# Designing a minibinder against a Burkholderia DUF7716 protein

The site on this Burkholderia DUF7716 domain-containing protein poses a mixed chemical problem. Aspartates and glutamates lie among aromatic rings and valines, so a binder must cover nonpolar surface without leaving nearby carboxylates short of partners.

Target sequence: MRGPEDFKNRTFQLAEFIAVVRAKAERRAGYDPAWLYDVYGKDGDAELCPQQTIFIGDTVQVDDEDREIYPERVTELGYVFQYACEHFQDVVDLAYRQKPDASIEEVVRCLNHFDRYDDFLDLGPNGMKSQA

Starting binder, a helical design of 79 residues: MSPEVKHTIVPVRIFSRRAEDKLDAGDREEAERDYRKLRRYLRRLEYLAEEAPEEEREEVEEVLERLERRAQRILERLQ

This is the structural model for those sequences.
Amino acid sequence: MRGPEDFKNRTFQLAEFIAVVRAKAERRAGYDPAWLYDVYGKDGDAELCPQQTIFIGDTVQVDDEDREIYPERVTELGYVFQYACEHFQDVVDLAYRQKPDASIEEVVRCLNHFDRYDDFLDLGPNGMKSQA
Amino acid sequence: MSPEVKHTIVPVRIFSRRAEDKLDAGDREEAERDYRKLRRYLRRLEYLAEEAPEEEREEVEEVLERLERRAQRILERLQ
């Protein structure tokens, strides 16, 4: 992606955006504040699914009373903050590091596991295979 | 203060306020979920404080200390 405008202030299907993150197309070497984003979704308490629409937007802010200030489009959609980019990136990157051919479903399970338990789901030979 | 530190502070404040509001409303289980999320971002902020340039370290650690005290007060209400 040539700049942040190629991915920010847009909706994606979750599966579609996972592919973008896997490719590291939405980030740069070094820390550039223009490339920071947050992931917004319809229901912060519901489990994510691959077909779900998400919004990728500017970072959430707070006022002096810690009330959340969302980008205007997020408010219009009725969406809420779900993931900071750093955690979303870490989960996706670790999922594919563990299992390079992980399915989208397996990566979404990692995202839901991290959201619920603050822990990385093990996809290795002794992890998810032991479930079957 | 670096953009990464500033970006991490905001979720700590968000989940702290959500946890406090849930405790005020008697929603203890929901407050616990918000408390776990604020701790997630606090752990990242702690890492960033350790990696911060010397010139920024005092400022980051002052914010971190204030946020940790708030988190401790929330924890005490959960117990």

All structures and effects on binding described here are computed, not measured. Each trial makes one change to the working design, meaning the best binder so far, and is judged against it.

## Trial 1: E30F

Given E30F, the variant is expected to bind about as well as the working design. E30, on binder helix 2, sits near the target's D45, pairing like charges. Phenylalanine removes that opposition and rests against D45, but binder Y41 loses its contact with target F81. The change is not kept.

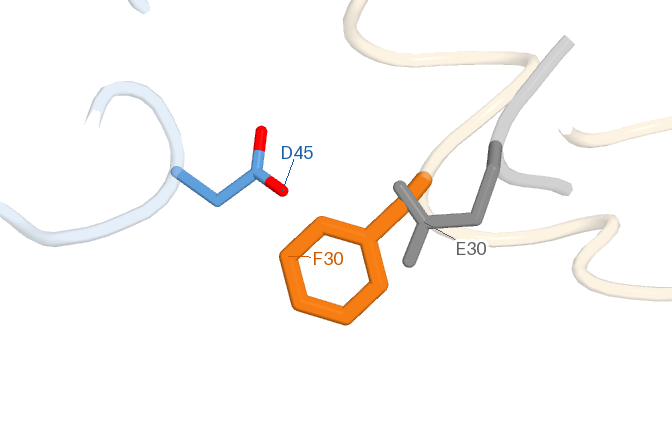
E30F beside target D45, with the old side chain in gray, the new one in orange and the target in blue. Each close-up shows one of several predicted models, with close polar atoms joined by dashes; the text goes by what most predictions agree on, which may be fewer bonds.

## Trial 2: E30Q

The binding prediction for E30Q is no change. The neutral amide hydrogen-bonds to target D45, which looks more comfortable than facing it with a carboxylate. Since neither replacement helps, the original repulsion probably costs little, and E30 stays.

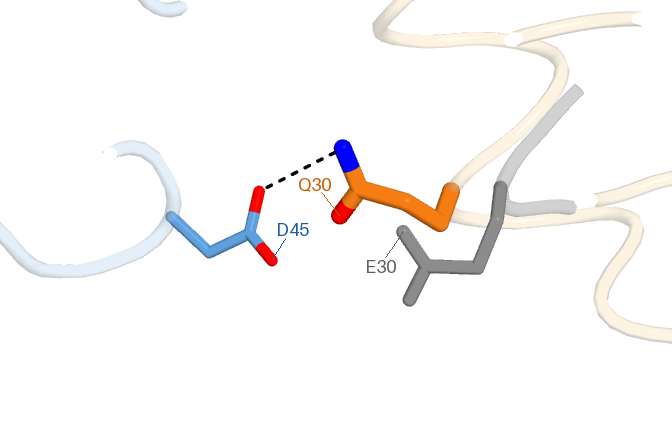
E30Q shown with target D45.

## Trial 3: H7E

Predicted binding after H7E is worse than that of the working design. On binder helix 1, H7 lies against target L36, T59 and A84 and hydrogen-bonds to D38 and E86. Glutamate keeps the L36 and T59 contacts and hydrogen-bonds to T59, but loses the rest. The likely trouble is a negative charge replacing a hydrogen-bond donor beside acidic residues. H7 is retained.

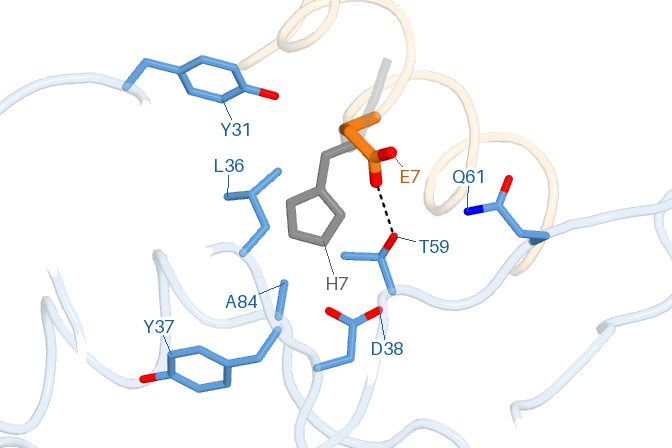
H7E among target residues including L36, D38, T59 and A84.

## Trial 4: R44W

The R44W variant brings no predicted gain or loss. Arginine on binder helix 2 leans on target E86, and the indole extends that contact to H87. Nearby, binder R40 rearranges its polar contacts. Extra surface here does not seem to buy anything, so R44 remains.

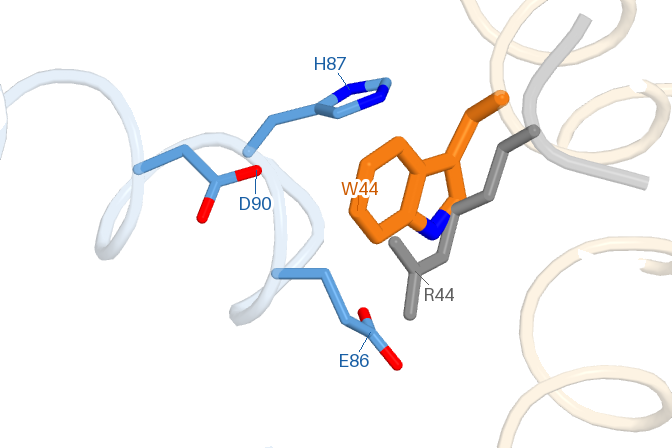
R44W with target E86, H87 and D90.

## Trial 5: V10S

The V10S variant is predicted to bind less tightly than the working design. Binder V10, on helix 1, nestles against the target strand around V60, Q61 and V62, whereas serine only grazes the valines. A smaller, polar side chain presumably leaves this surface poorly covered. Valine stays.

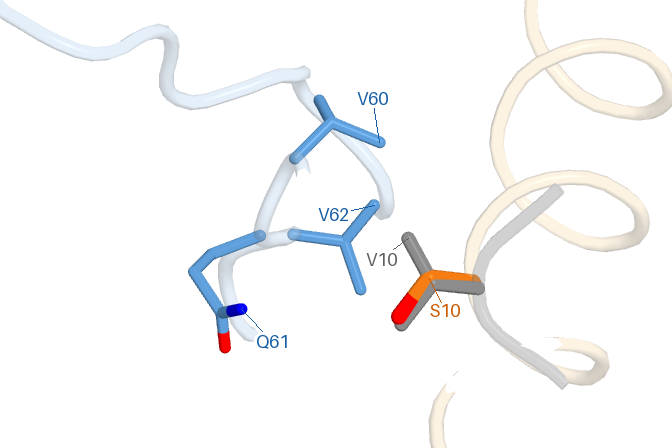
V10S opposite target V60, Q61 and V62.

## Trial 6: R13L

In the R13L variant, the modelled interaction is weakened. R13, on binder helix 1, lies along target V62 and D66, forms a salt bridge with D66 and hydrogen-bonds to the D63 backbone. Leucine preserves the packing but neither polar link, and a new salt bridge from binder R17 to target E68 does not rescue it. Packing alone appears insufficient, and the change is dropped.

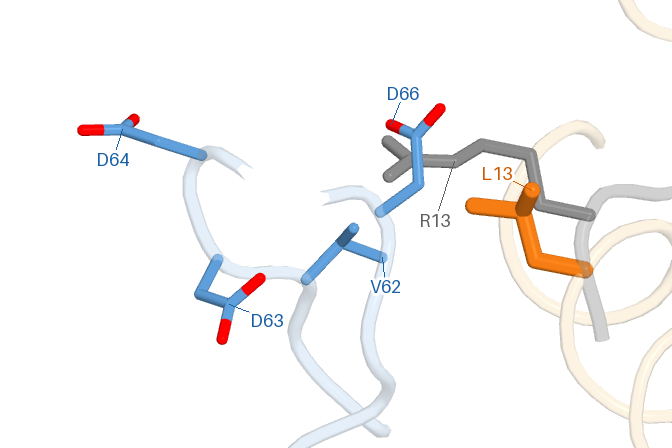
R13L with target V62, D63, D64 and D66.

## Trial 7: R17N

With R17N, the binder is expected to fall far short of the working design. R17, a turn further along helix 1, rests on target D66 and hydrogen-bonds to the backbone of E65. Asparagine bonds to the D66 backbone instead, and packing on D66 disappears for both this residue and binder R13. Losing length and positive charge beside an acidic loop may explain the cost. R17 is kept.

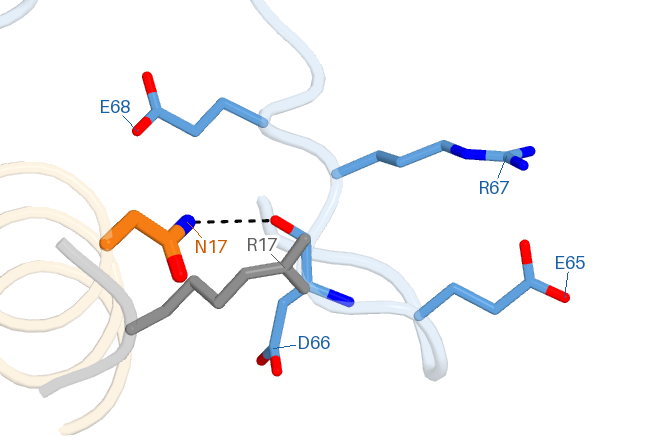
R17N beside target E65, D66, R67 and E68.

## Trial 8: R17K

The computed verdict on R17K is no real change. Lysine still lies against target D66 but gives up the hydrogen bond to the E65 backbone. That bond therefore looks dispensable, provided the side chain remains long and positive. With nothing gained, arginine stays.

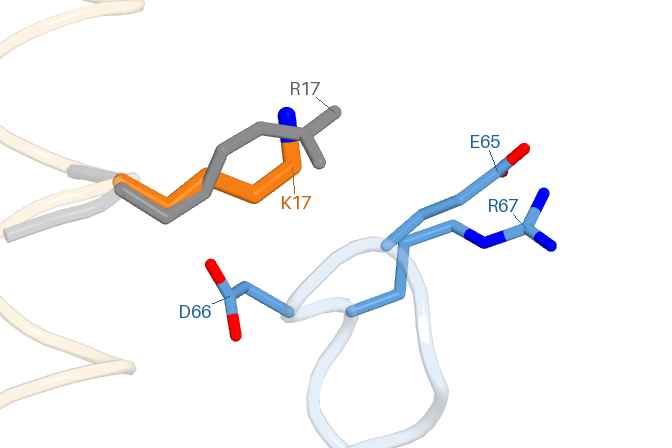
R17K with target E65, D66 and R67.

## Trial 9: R36L

After R36L, predicted binding is on par with the working design. Binder R36, on helix 2, only brushes target R116, and leucine makes no consistent contact at all. There is apparently little to lose, and the change is not adopted.

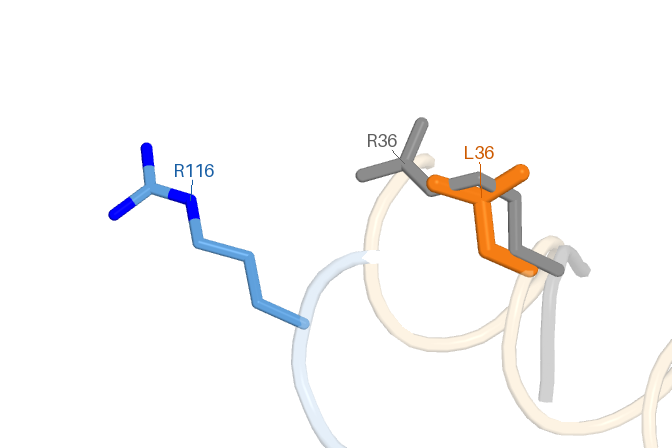
R36L near target R116.

## Trial 10: R43K

R43K comes out even in predicted binding. The salt bridge from binder helix 2 to target D118 dwindles to a glancing contact with lysine. Binder R40 also pairs with D118, which may make this bridge redundant. R43 remains.

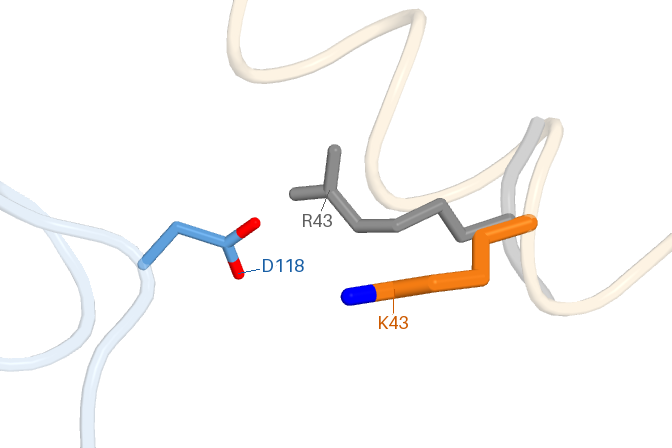
R43K near target D118.

## Trial 11: P11R

The complex with the P11R variant is predicted to be tighter than that of the working design. Proline, within binder helix 1, packs against target F81. Arginine instead lies on A84 and forms salt bridges with D38 and E86. Binder H7 gives up its hydrogen bond to D38, while binder Y41 gains one to E86 and binder R33 pairs with target D115.

Supplying positive charge to these carboxylates is the likeliest benefit, consistent with the cost of glutamate at neighboring position 7. Removing a proline may also steady the helix, though this trial cannot separate the two effects. P11R is carried forward.

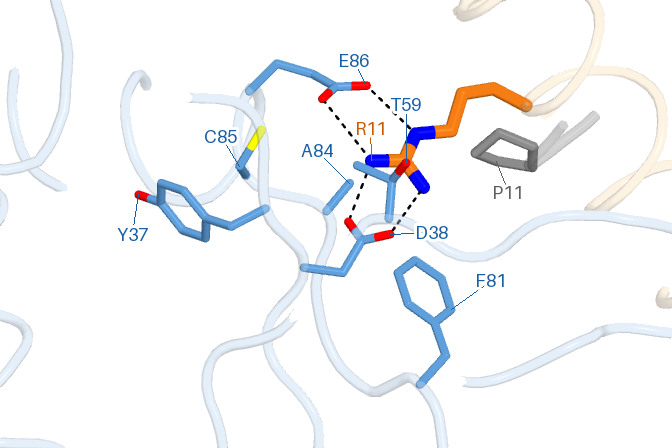
P11R among target residues including D38, F81, A84 and E86.

## Trial 12: R17W

In the R17W variant, the predicted interaction is greatly weakened. Tryptophan still packs against target D66 but loses the E65 backbone bond, and binder I14 loses contact with target E68. Lysine managed without that bond, albeit before P11R, so the likelier problem is a bulky, neutral ring in place of a flexible cation. The change is discarded.

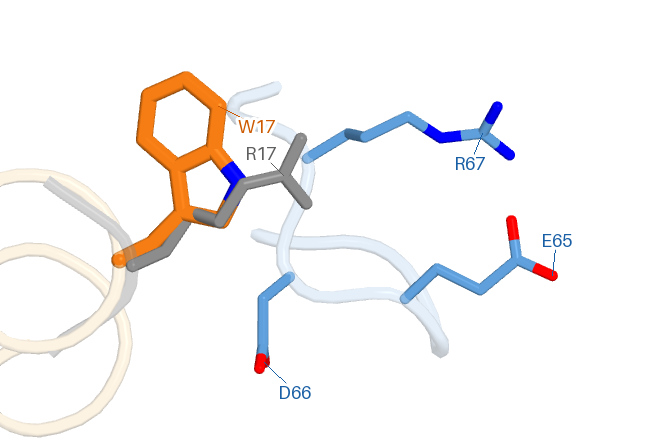
R17W with target E65, D66 and R67.

## Trial 13: I14F

Given I14F, the variant is expected to surpass the working design. Isoleucine on binder helix 1 contacts target V60, V62 and E68. Phenylalanine keeps all of these and reaches F81, while binder K37 settles against target H87 and F114. The larger ring plausibly fills out the nonpolar patch and gains an aromatic partner. I14F joins P11R in the working design.

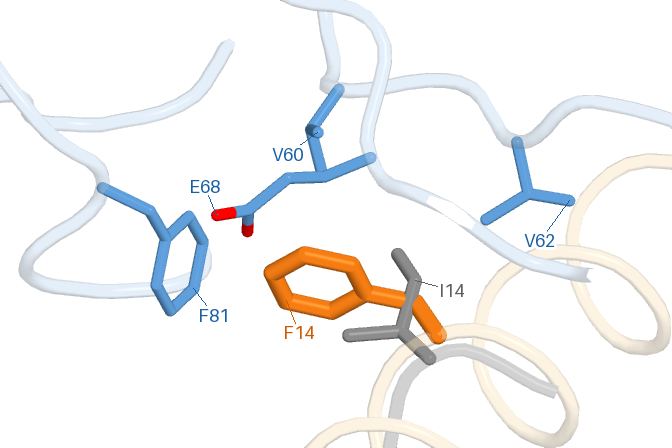
I14F with target V60, V62, E68 and F81.

## Trial 14: R36L

On this updated background, the prediction for R36L is again no change. Binder R36 now hydrogen-bonds to the target's Y117 backbone and lies against D118. Leucine keeps only the packing, and binder E29 loses its salt bridge to target R116. These polar links seem to contribute little, and the working design stands.

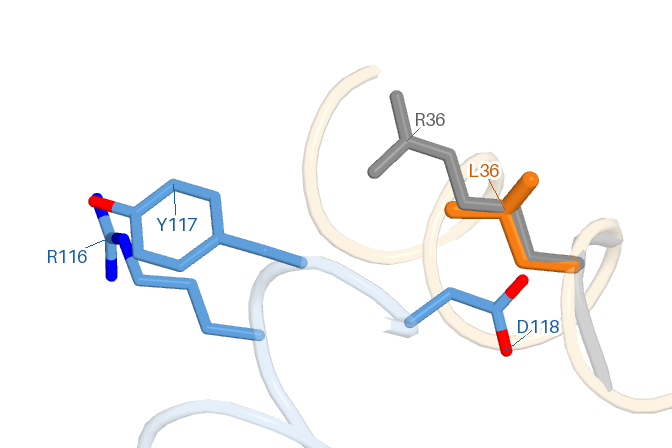
R36L beside target R116, Y117 and D118.

## Trial 15: K22R

Computed binding after K22R matches the working design. K22, on binder helix 1, has no lasting contact with the target. Arginine reaches target D45 to form a salt bridge, but the one between binder R18 and target E68 disappears. The two may simply cancel, and K22 stays.

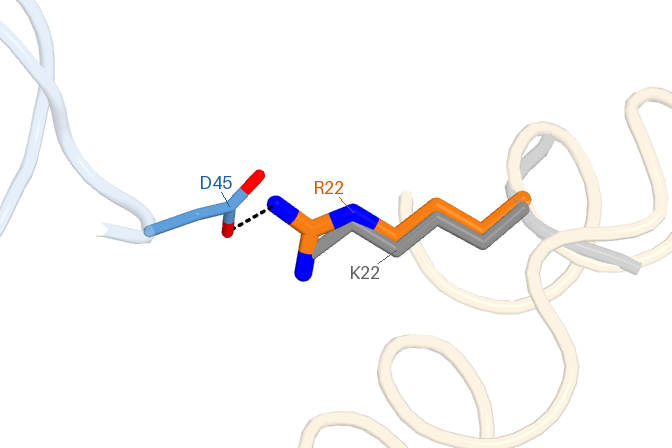
K22R with target D45.

## Trial 16: R13N

The R13N variant is predicted to bind worse and is dropped. In the working design, binder R13 now just packs against target V62 and D66, and asparagine keeps only V62. Binder R17 shifts its backbone bond from target E65 to D66, binder R18 loses target E68, and binder E20 and D21 end up near target carboxylates.

With no R13 salt bridge in this model, that bond cannot be the whole story. Taken with leucine, the result suggests that arginine's reach and general positive charge both suit this spot.

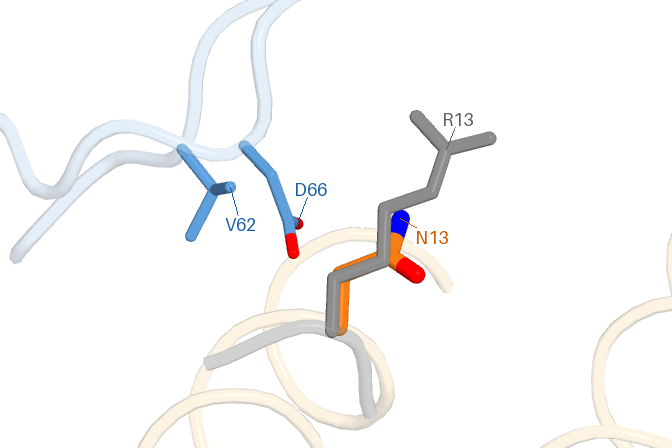
R13N with target V62 and D66.

## Trial 17: P3E

With P3E, the complex is predicted to hold about as tightly as before. Near the start of binder helix 1, proline packs against target Y31. The glutamate variant trades this for a hydrogen bond to Y31 through its own backbone. The helix tip appears tolerant, and P3 is kept.

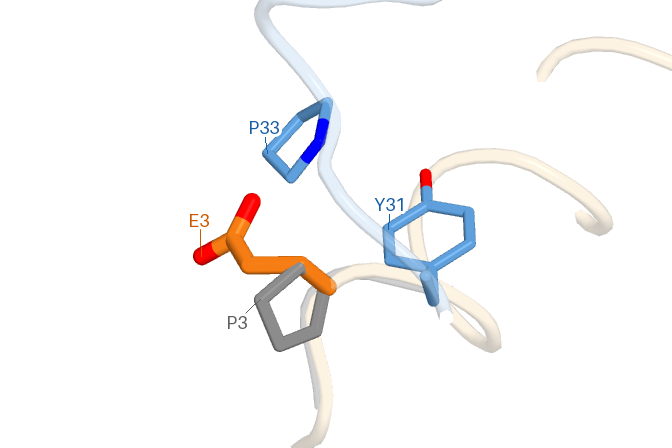
P3E near target Y31 and P33.

## What this target wants from a binder

The best design carries P11R and I14F. It is predicted to bind far better than the starting design, with a confidently modelled interface.

Final sequence: MSPEVKHTIVRVRFFSRRAEDKLDAGDREEAERDYRKLRRYLRRLEYLAEEAPEEEREEVEEVLERLERRAQRILERLQ

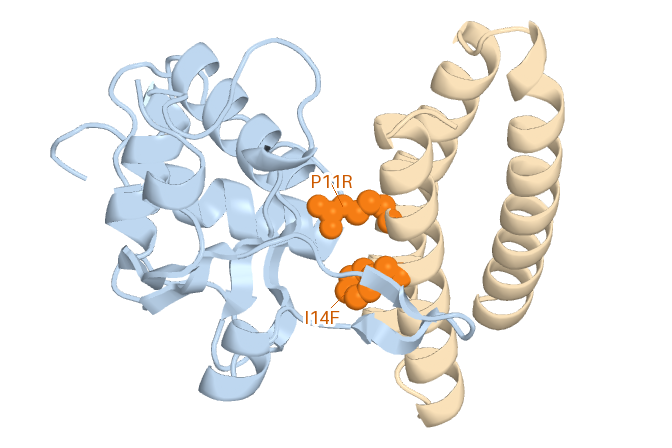
The final complex, with the target in pale blue, the binder in pale orange and the side chains changed by P11R and I14F as orange spheres.

The predictions favor a binder whose first helix matches the target's alternating acidic and nonpolar patches. Facing target D38 and E86, they favor histidine over glutamate at binder position 7 and arginine over proline at 11. Along the target's V60 to V62 stretch, they prefer valine to serine at 10, and at 14 a phenylalanine that also reaches target F81. Beside the acidic loop around target D66, they favor long, positive side chains: arginine at 13, and arginine or lysine at 17.

On helix 2, binder K37, R40 and Y41 cover the region around target H87, though no trial tests them directly. The changes tried at binder positions 3, 22, 30, 36, 43 and 44 make little predicted difference, even when they add a plausible contact. What the predictions discourage is an acid at 7, a small polar residue at 10, and neutral replacements at 13 or, above all, 17.